Scientist: The target is the RNase P modulator RnpM from Pseudoramibacter alactolyticus: MMKKIPMRTCIACKEKQPKKDLIRIVYNETEGLTYDLTGKKNGRGAYICQNLQCLDKLKKETIQSALKQSIGNEAFDQLIVALRKEIQPM

The starting binder is an antibody Fv: VH: EVQLVESGPGLVKPSETLSLTCTVSRFSILGKRWTWIRQPPGKGLEWIGGIHYDGDTDYSSWAKSRVTISVDTSKNQFSLKLSSVTAADTAVYYCAREALLTPKRTWTIVLWGQGTLVTVSS VL: DIQMTQSPSSLSASVGDRVTITCQSIKSVSNLLVGWYQQKPGKAPKLLIYETSNLLSGVPSRFSGSGSGTDFTLTISSLQPEDFATYYCAGGVRGGFGRTFGQGTKVEIK

Modelled complex:
Amino acid sequence: MMKKIPMRTCIACKEKQPKKDLIRIVYNETEGLTYDLTGKKNGRGAYICQNLQCLDKLKKETIQSALKQSIGNEAFDQLIVALRKEIQPM
Amino acid sequence: EVQLVESGPGLVKPSETLSLTCTVSRFSILGKRWTWIRQPPGKGLEWIGGIHYDGDTDYSSWAKSRVTISVDTSKNQFSLKLSSVTAADTAVYYCAREALLTPKRTWTIVLWGQGTLVTVSS
Amino acid sequence: DIQMTQSPSSLSASVGDRVTITCQSIKSVSNLLVGWYQQKPGKAPKLLIYETSNLLSGVPSRFSGSGSGTDFTLTISSLQPEDFATYYCAGGVRGGFGRTFGQGTKVEIK
């Protein structure tokens, strides 16, 4: 049986990757701007690679465009801090 | 700082099953790959197998018939079972985290647990 | 499984020496799947170099890696007292989880 592997584009580097290798970024009214490791959080999703290079390239405006949602500076900064802690190798 | 801690019995009788658990702290087991490596006393490192957080697994050819690796996302743990052990299975067993360090879609073993000695003896 | 043969098995060197360790496979291995690890006695290994030549953040610049195809090299440009350890290369399989370690190179003080 052939298995299709879902693919998504990283919003930072624009490379296509297996969805399971990416981190999903969402906005919803309950949690605001956050990342989603479960795939269960409500909201439009955008995807980023699990590396610091892509994280360091990520801009607030890119997230706003991908999610079609206005994002504040504090929410963006908090997301970056949380993502860094989650993906850093050490 | 991430900590990976191996736990389980340090002594296992021949023909029985070696069973170890790796407890992951400071970040989620989700979204990542996990691996088991062993090192017999005085010898080199030997890859046993790995598991993606979604349950997808792979094993070395020597381990394929005897090893099961599984993940428990609710406890933030993954485990190793190695059946039908002999004295040749005596080793320090390490759990480890893999990471995608670049966009090239290649996983690298980046962080190791402290290791736990398992002795197979009558 | 990929076979990785590491040489030498051991070497003695003085502080300040240039040290070269090689790792060879029978079949070609992608540069993306080659790494180098350092292990001190009683400790877990730690990653030094990934993807053949990329230095992990926090690893001293005296460490470098090179190679392609079947031959890969770890170099320590000026050996320091804390570098006496056992070094392992590792190779992988594209598209899979598979890893194979070399048998190790013990670097001892002369």

How does it sit?

Colleague: The structures and binding effects are all computed rather than measured, so they may be mistaken. H: and L: mark the binder's heavy and light chains, each numbered sequentially; unprefixed residues are the target's.

CDR-H1 touches Leu37, Gln50 and Glu86. In CDR-H2, H:Asp54 and H:Asp56 form salt bridges with Lys20, while H:His52 hydrogen-bonds to Asp21. CDR-H3 reaches both Asp21 and the target's tail around Pro89.

Scientist: Where does H:Gly31Arg + H:Lys104Gly land relative to the start?

Colleague: Above it in the predictions, so it becomes the parent sequence. H:Arg31 keeps glycine's backbone hydrogen bond to Gln50, packs against Lys20 and Leu37, and hydrogen-bonds to the backbone of Lys19, Leu22 and Leu37. Arginine's long reach and multiple donors suit exposed carbonyls. H:Gly104 grazes Gln17, whereas the lysine had no lasting contact. The arginine looks useful, but this design cannot separate the replacements.

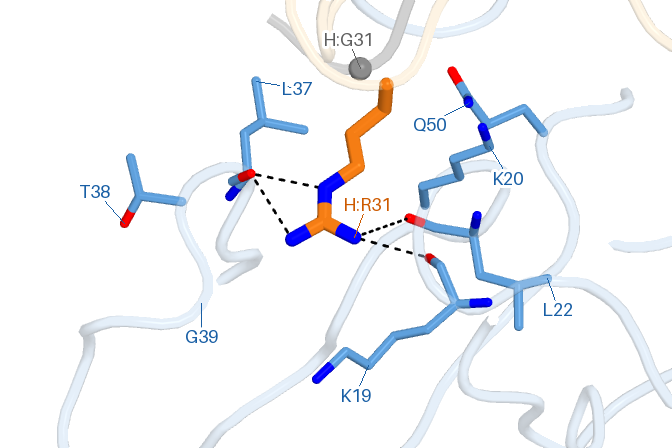
H:Gly31Arg beside Lys19, Lys20, Leu22, Leu37 and Gln50, with the old residue gray, the new one orange and target residues blue. Throughout, dashed lines are the polar contacts of just the one model drawn; a bond that most other predictions lack is treated as absent in the text.

Scientist: Would H:Thr102Ala bind any differently from the parent sequence?

Colleague: Yes, it is predicted to bind more strongly, and it carries forward. Threonine only brushed Asn51 and Gln53, while alanine packs against both. Removing the branched side chain probably lets the loop settle closer, although H:Pro103 and H:Arg31 give up some packing.

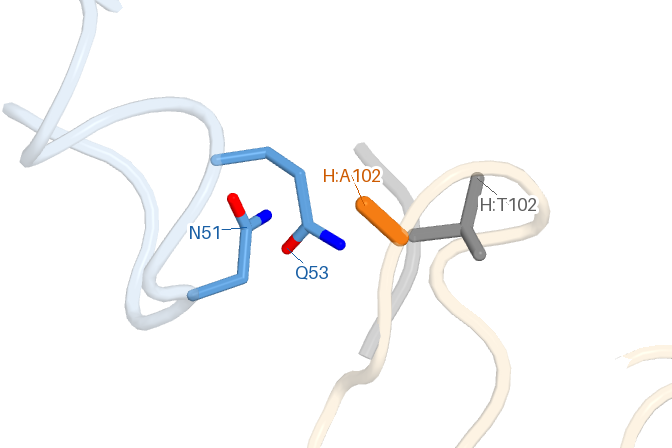
H:Thr102Ala beside Asn51 and Gln53.

Scientist: Tell me plainly whether H:Leu30Ile + H:Leu111Arg helps or harms.

Colleague: It harms predicted binding greatly and is dropped. H:Ile30 rests against Leu37 as leucine did, while H:Arg111 loses leucine's faint touch on Pro89. These small contact changes don't explain so large a loss.

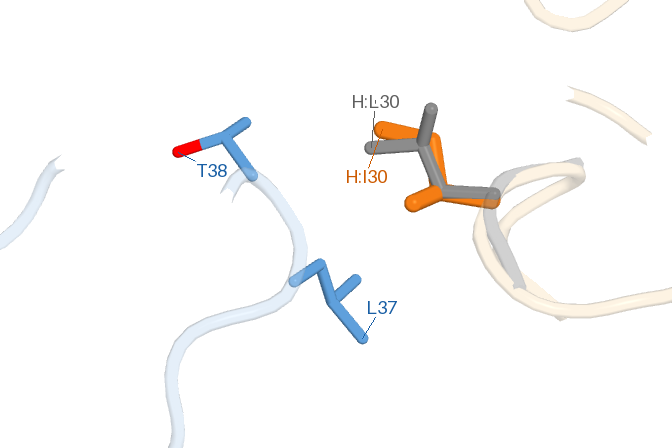
H:Leu30Ile beside Leu37 and Thr38.

Scientist: Where does H:Phe27Leu + H:Ser28Thr land?

Colleague: Below the parent sequence in the predictions, so neither is kept. H:Leu27 packs more closely against Glu86 than phenylalanine did, and H:Thr28 meets Leu37, but the backbone hydrogen bond from H:Ser28 to Glu86 disappears. Extra packing does not guarantee a better design.

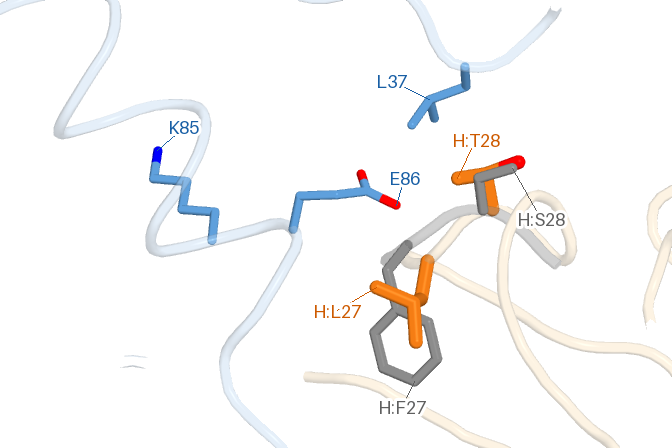
H:Phe27Leu + H:Ser28Thr beside Leu37, Lys85 and Glu86.

Scientist: Would H:His52Ile change binding?

Colleague: Yes, it is expected to be far weaker, so histidine stays. It lay against Lys20 and hydrogen-bonded to Asp21, a bond isoleucine's side chain cannot make. That is a plausible cause, but the design has no reliable bound structure to inspect.

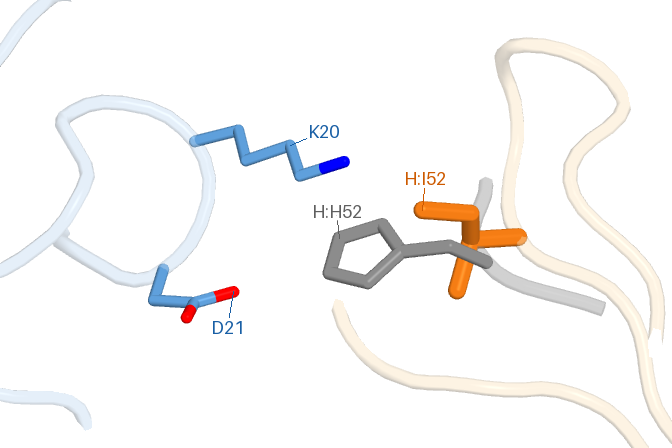
H:His52Ile beside Lys20 and Asp21.

Scientist: Does H:Arg31Gly + H:Lys32Arg help or harm?

Colleague: It harms modelled binding severely and is set aside. H:Gly31 keeps only the backbone bond to Gln50, surrendering the hold on Lys19, Leu22 and Leu37. H:Arg32 preserves the Glu86 salt bridge and adds hydrogen bonds to Gln50 and the Glu86 backbone, which apparently cannot compensate.

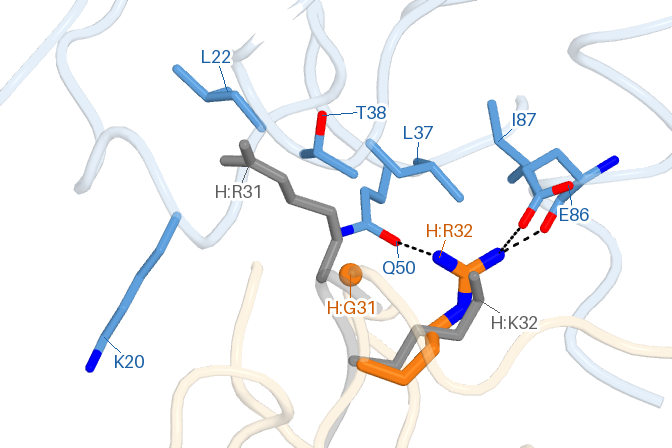
H:Arg31Gly + H:Lys32Arg beside Leu22, Leu37, Gln50 and Glu86.

Scientist: How does H:Asp54Gln compare with the parent sequence?

Colleague: It is predicted to fall far below, so aspartate stays. The salt bridge with Lys20 becomes a glancing contact, and the one between H:Lys32 and Glu86 also goes. Lys20 seems to need a negative partner here, even with H:Asp56 nearby.

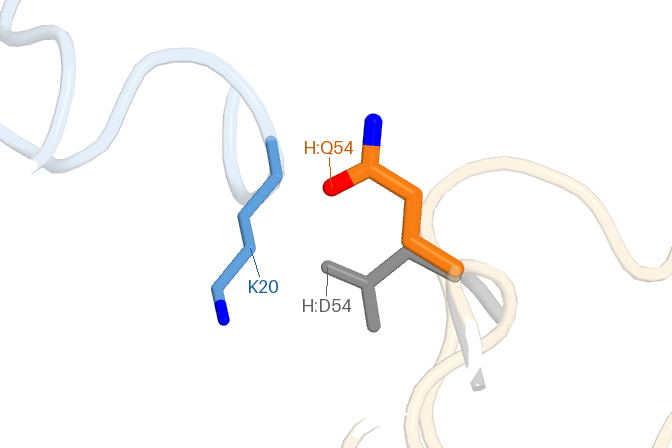
H:Asp54Gln beside Lys20.

Scientist: Would L:Gly95Lys bind any differently?

Colleague: No, predicted binding is essentially unchanged, and the parent sequence stands. Neither residue at this CDR-L3 position makes lasting contact with the target. Backbone hydrogen bonds to Glu86 and Ile87 drop out elsewhere without evident cost.

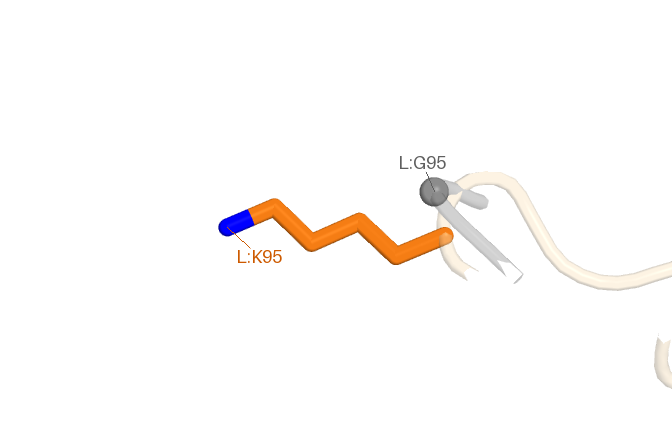
L:Gly95Lys, with no target residue near enough to draw.

Scientist: Plainly, does H:Arg31Ser help or harm?

Colleague: It harms predicted binding, so arginine remains. Serine retains the backbone bond to Gln50 but seems too short to reach the backbone of Lys19, Leu22 and Leu37. The bond from H:His52 to Asp21 is lost too. As a lone replacement, this supports the value of the arginine itself.

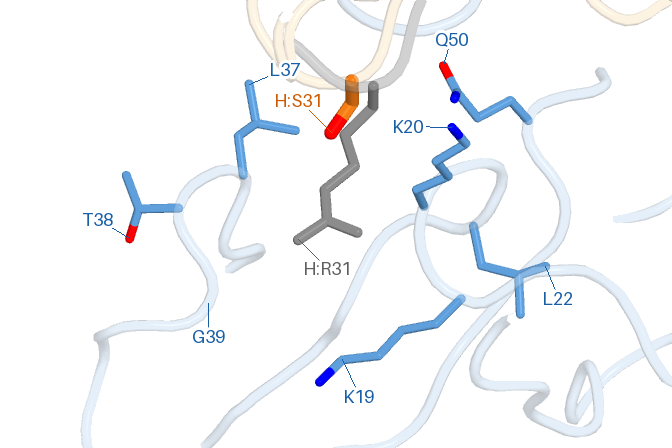
H:Arg31Ser beside Lys19, Leu22, Leu37 and Gln50.

Scientist: Where does H:Tyr53Glu + H:Leu111Glu land?

Colleague: Far below the parent sequence in the predictions, and it is discarded. H:Tyr53 packed against Lys20 and H:Leu111 grazed Pro89, whereas neither glutamate holds a contact. H:Arg97 also loses its bonds to the Ile87 and Gln88 backbone. Either replacement could be responsible, and adding an acid near Lys20 does not ensure a salt bridge.

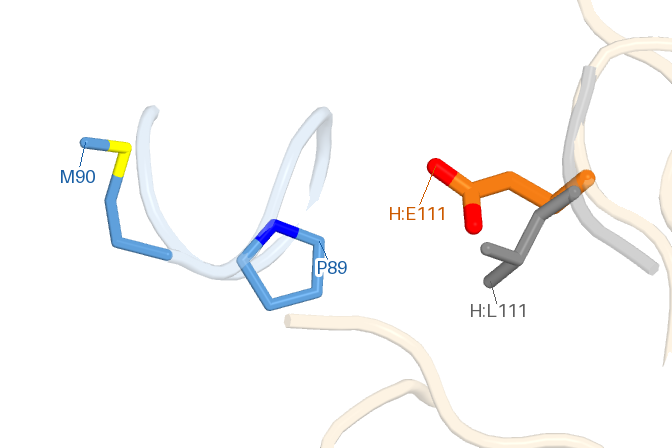
H:Leu111Glu beside Pro89 and Met90.

Scientist: Would H:Val110Ala + L:Gly95Lys alter binding?

Colleague: Yes, it is predicted to be stronger, and both join the parent sequence. H:Ala110 packs against Pro89 as valine did, while L:Lys95 still has no lasting contact. H:Lys32 trades its Glu86 salt bridge for hydrogen bonds to Gln50 and the Glu86 backbone. Since L:Gly95Lys alone was neutral, the alanine probably drives the gain, perhaps by giving the target's tail more room.

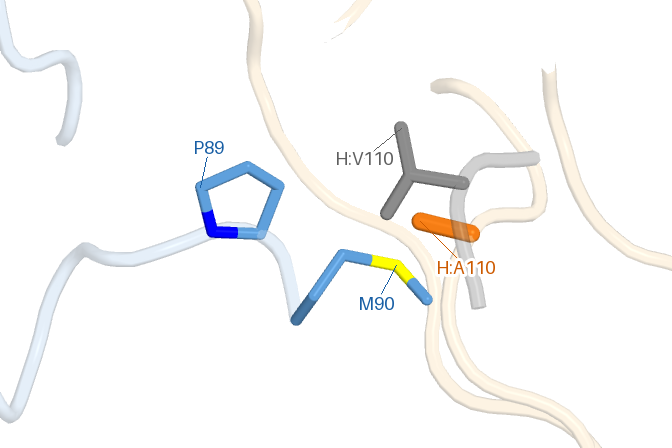
H:Val110Ala beside Pro89 and Met90.

Scientist: Is H:Tyr53Val + H:Ala102Glu helpful or harmful?

Colleague: Very harmful to predicted binding, so neither is kept. H:Tyr53 lay against Lys20, and H:Ala102 against Asn51 and Gln53, but the new design cannot be placed with confidence. Valine may offer too little surface, or glutamate may crowd a snug spot.

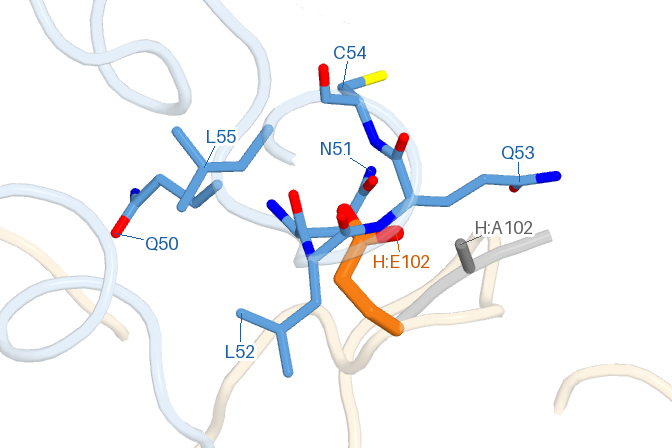
H:Ala102Glu laid onto the earlier design's pose, beside Gln50, Asn51 and Gln53.

Scientist: Where does H:Arg97Leu stand against the parent sequence?

Colleague: Far below it in predicted binding, so arginine stays. It hydrogen-bonded to the backbone of Gln88 and Pro89, whereas leucine merely brushes Pro89. H:Ala99 and H:Leu101 lose Pro89 as H:Val2 and H:Phe27 pick it up, suggesting that the arginine holds the tail in position.

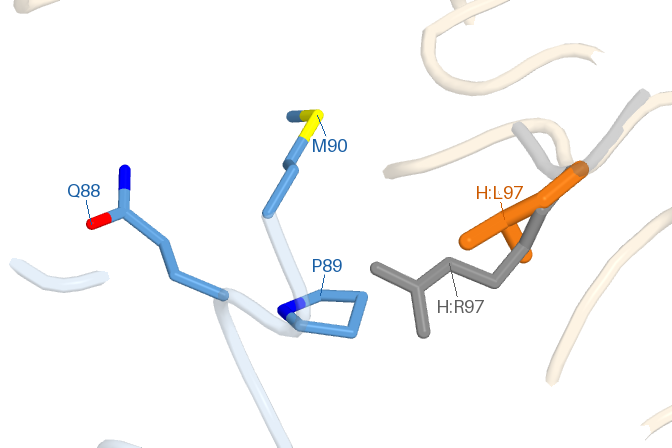
H:Arg97Leu beside Gln88, Pro89 and Met90.

Scientist: Would H:Leu100Trp + H:Ala102Leu bind differently?

Colleague: Yes, far more weakly by prediction, and the parent sequence stands. H:Leu100 fitted against Asp21 and Gln50, and H:Ala102 against Asn51 and Gln53. Both replacements add bulk, so crowding is plausible, though no dependable pose emerges to show it.

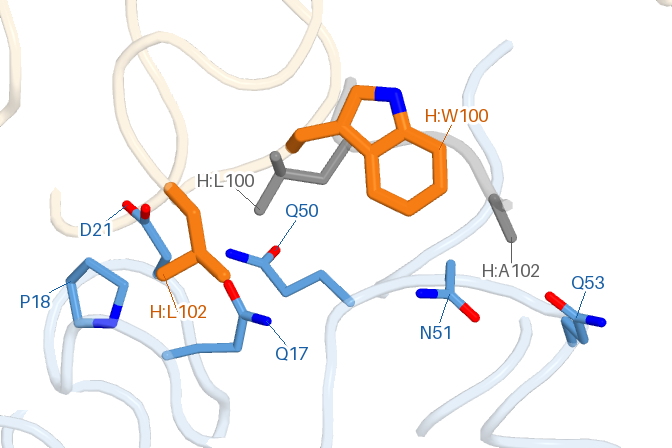
H:Leu100Trp + H:Ala102Leu laid onto the earlier design's pose, beside Asp21, Gln50, Asn51 and Gln53.

Scientist: Tell me whether H:Lys32Tyr + H:Tyr53Val helps or harms.

Colleague: It harms computed binding greatly and is dropped. It removes the lysine that bonded to Gln50 and the Glu86 backbone, along with the ring against Lys20. The new arrangement is too uncertain to read, and either replacement could be to blame.

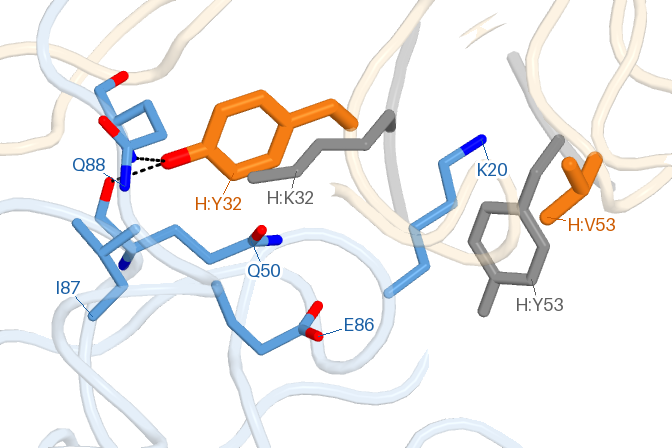
H:Lys32Tyr + H:Tyr53Val beside Lys20, Gln50 and Glu86.

Scientist: Which design is best overall?

Colleague: H:Gly31Arg + H:Thr102Ala + H:Lys104Gly + H:Val110Ala + L:Gly95Lys, which has a confidently modelled interface and is predicted to bind far better than the start.

Its sequence is: VH: EVQLVESGPGLVKPSETLSLTCTVSRFSILRKRWTWIRQPPGKGLEWIGGIHYDGDTDYSSWAKSRVTISVDTSKNQFSLKLSSVTAADTAVYYCAREALLAPGRTWTIALWGQGTLVTVSS VL: DIQMTQSPSSLSASVGDRVTITCQSIKSVSNLLVGWYQQKPGKAPKLLIYETSNLLSGVPSRFSGSGSGTDFTLTISSLQPEDFATYYCAGGVRKGFGRTFGQGTKVEIK

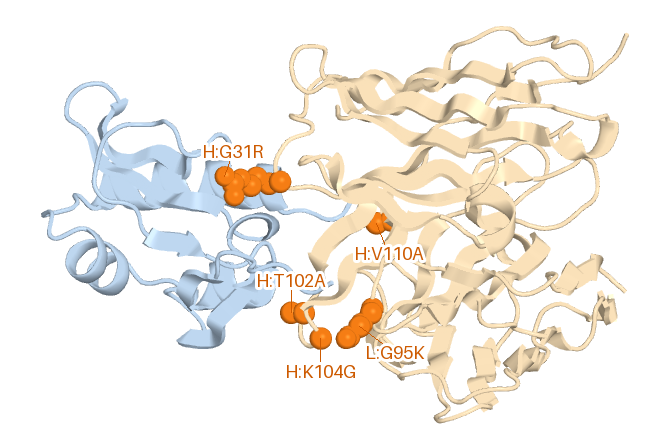
The final complex, with the target pale blue, the binder pale orange and side chains that differ from the start as orange spheres.

Scientist: So what does this target want from a binder?

Colleague: The predictions favor arginines that reach the target's backbone: H:Arg31 at Lys19, Leu22 and Leu37, and H:Arg97 at Gln88 and Pro89. Around Lys20 and Asp21, they favor the negative charge of H:Asp54 and the hydrogen-bonding ring of H:His52, with H:Asp56 supplying another salt bridge. Small side chains appear to suit the close approaches, with H:Ala102 against Asn51 and Gln53, and probably H:Ala110 against Pro89.

They also lean toward keeping H:Lys32, H:Tyr53, H:Leu100 and H:Leu111, and against adding bulk at H:Leu100 and H:Ala102 or charge at H:Leu111, though that evidence comes only from paired replacements. The clearest things to avoid are shortening either arginine, neutralizing H:Asp54 and putting an aliphatic side chain in place of H:His52.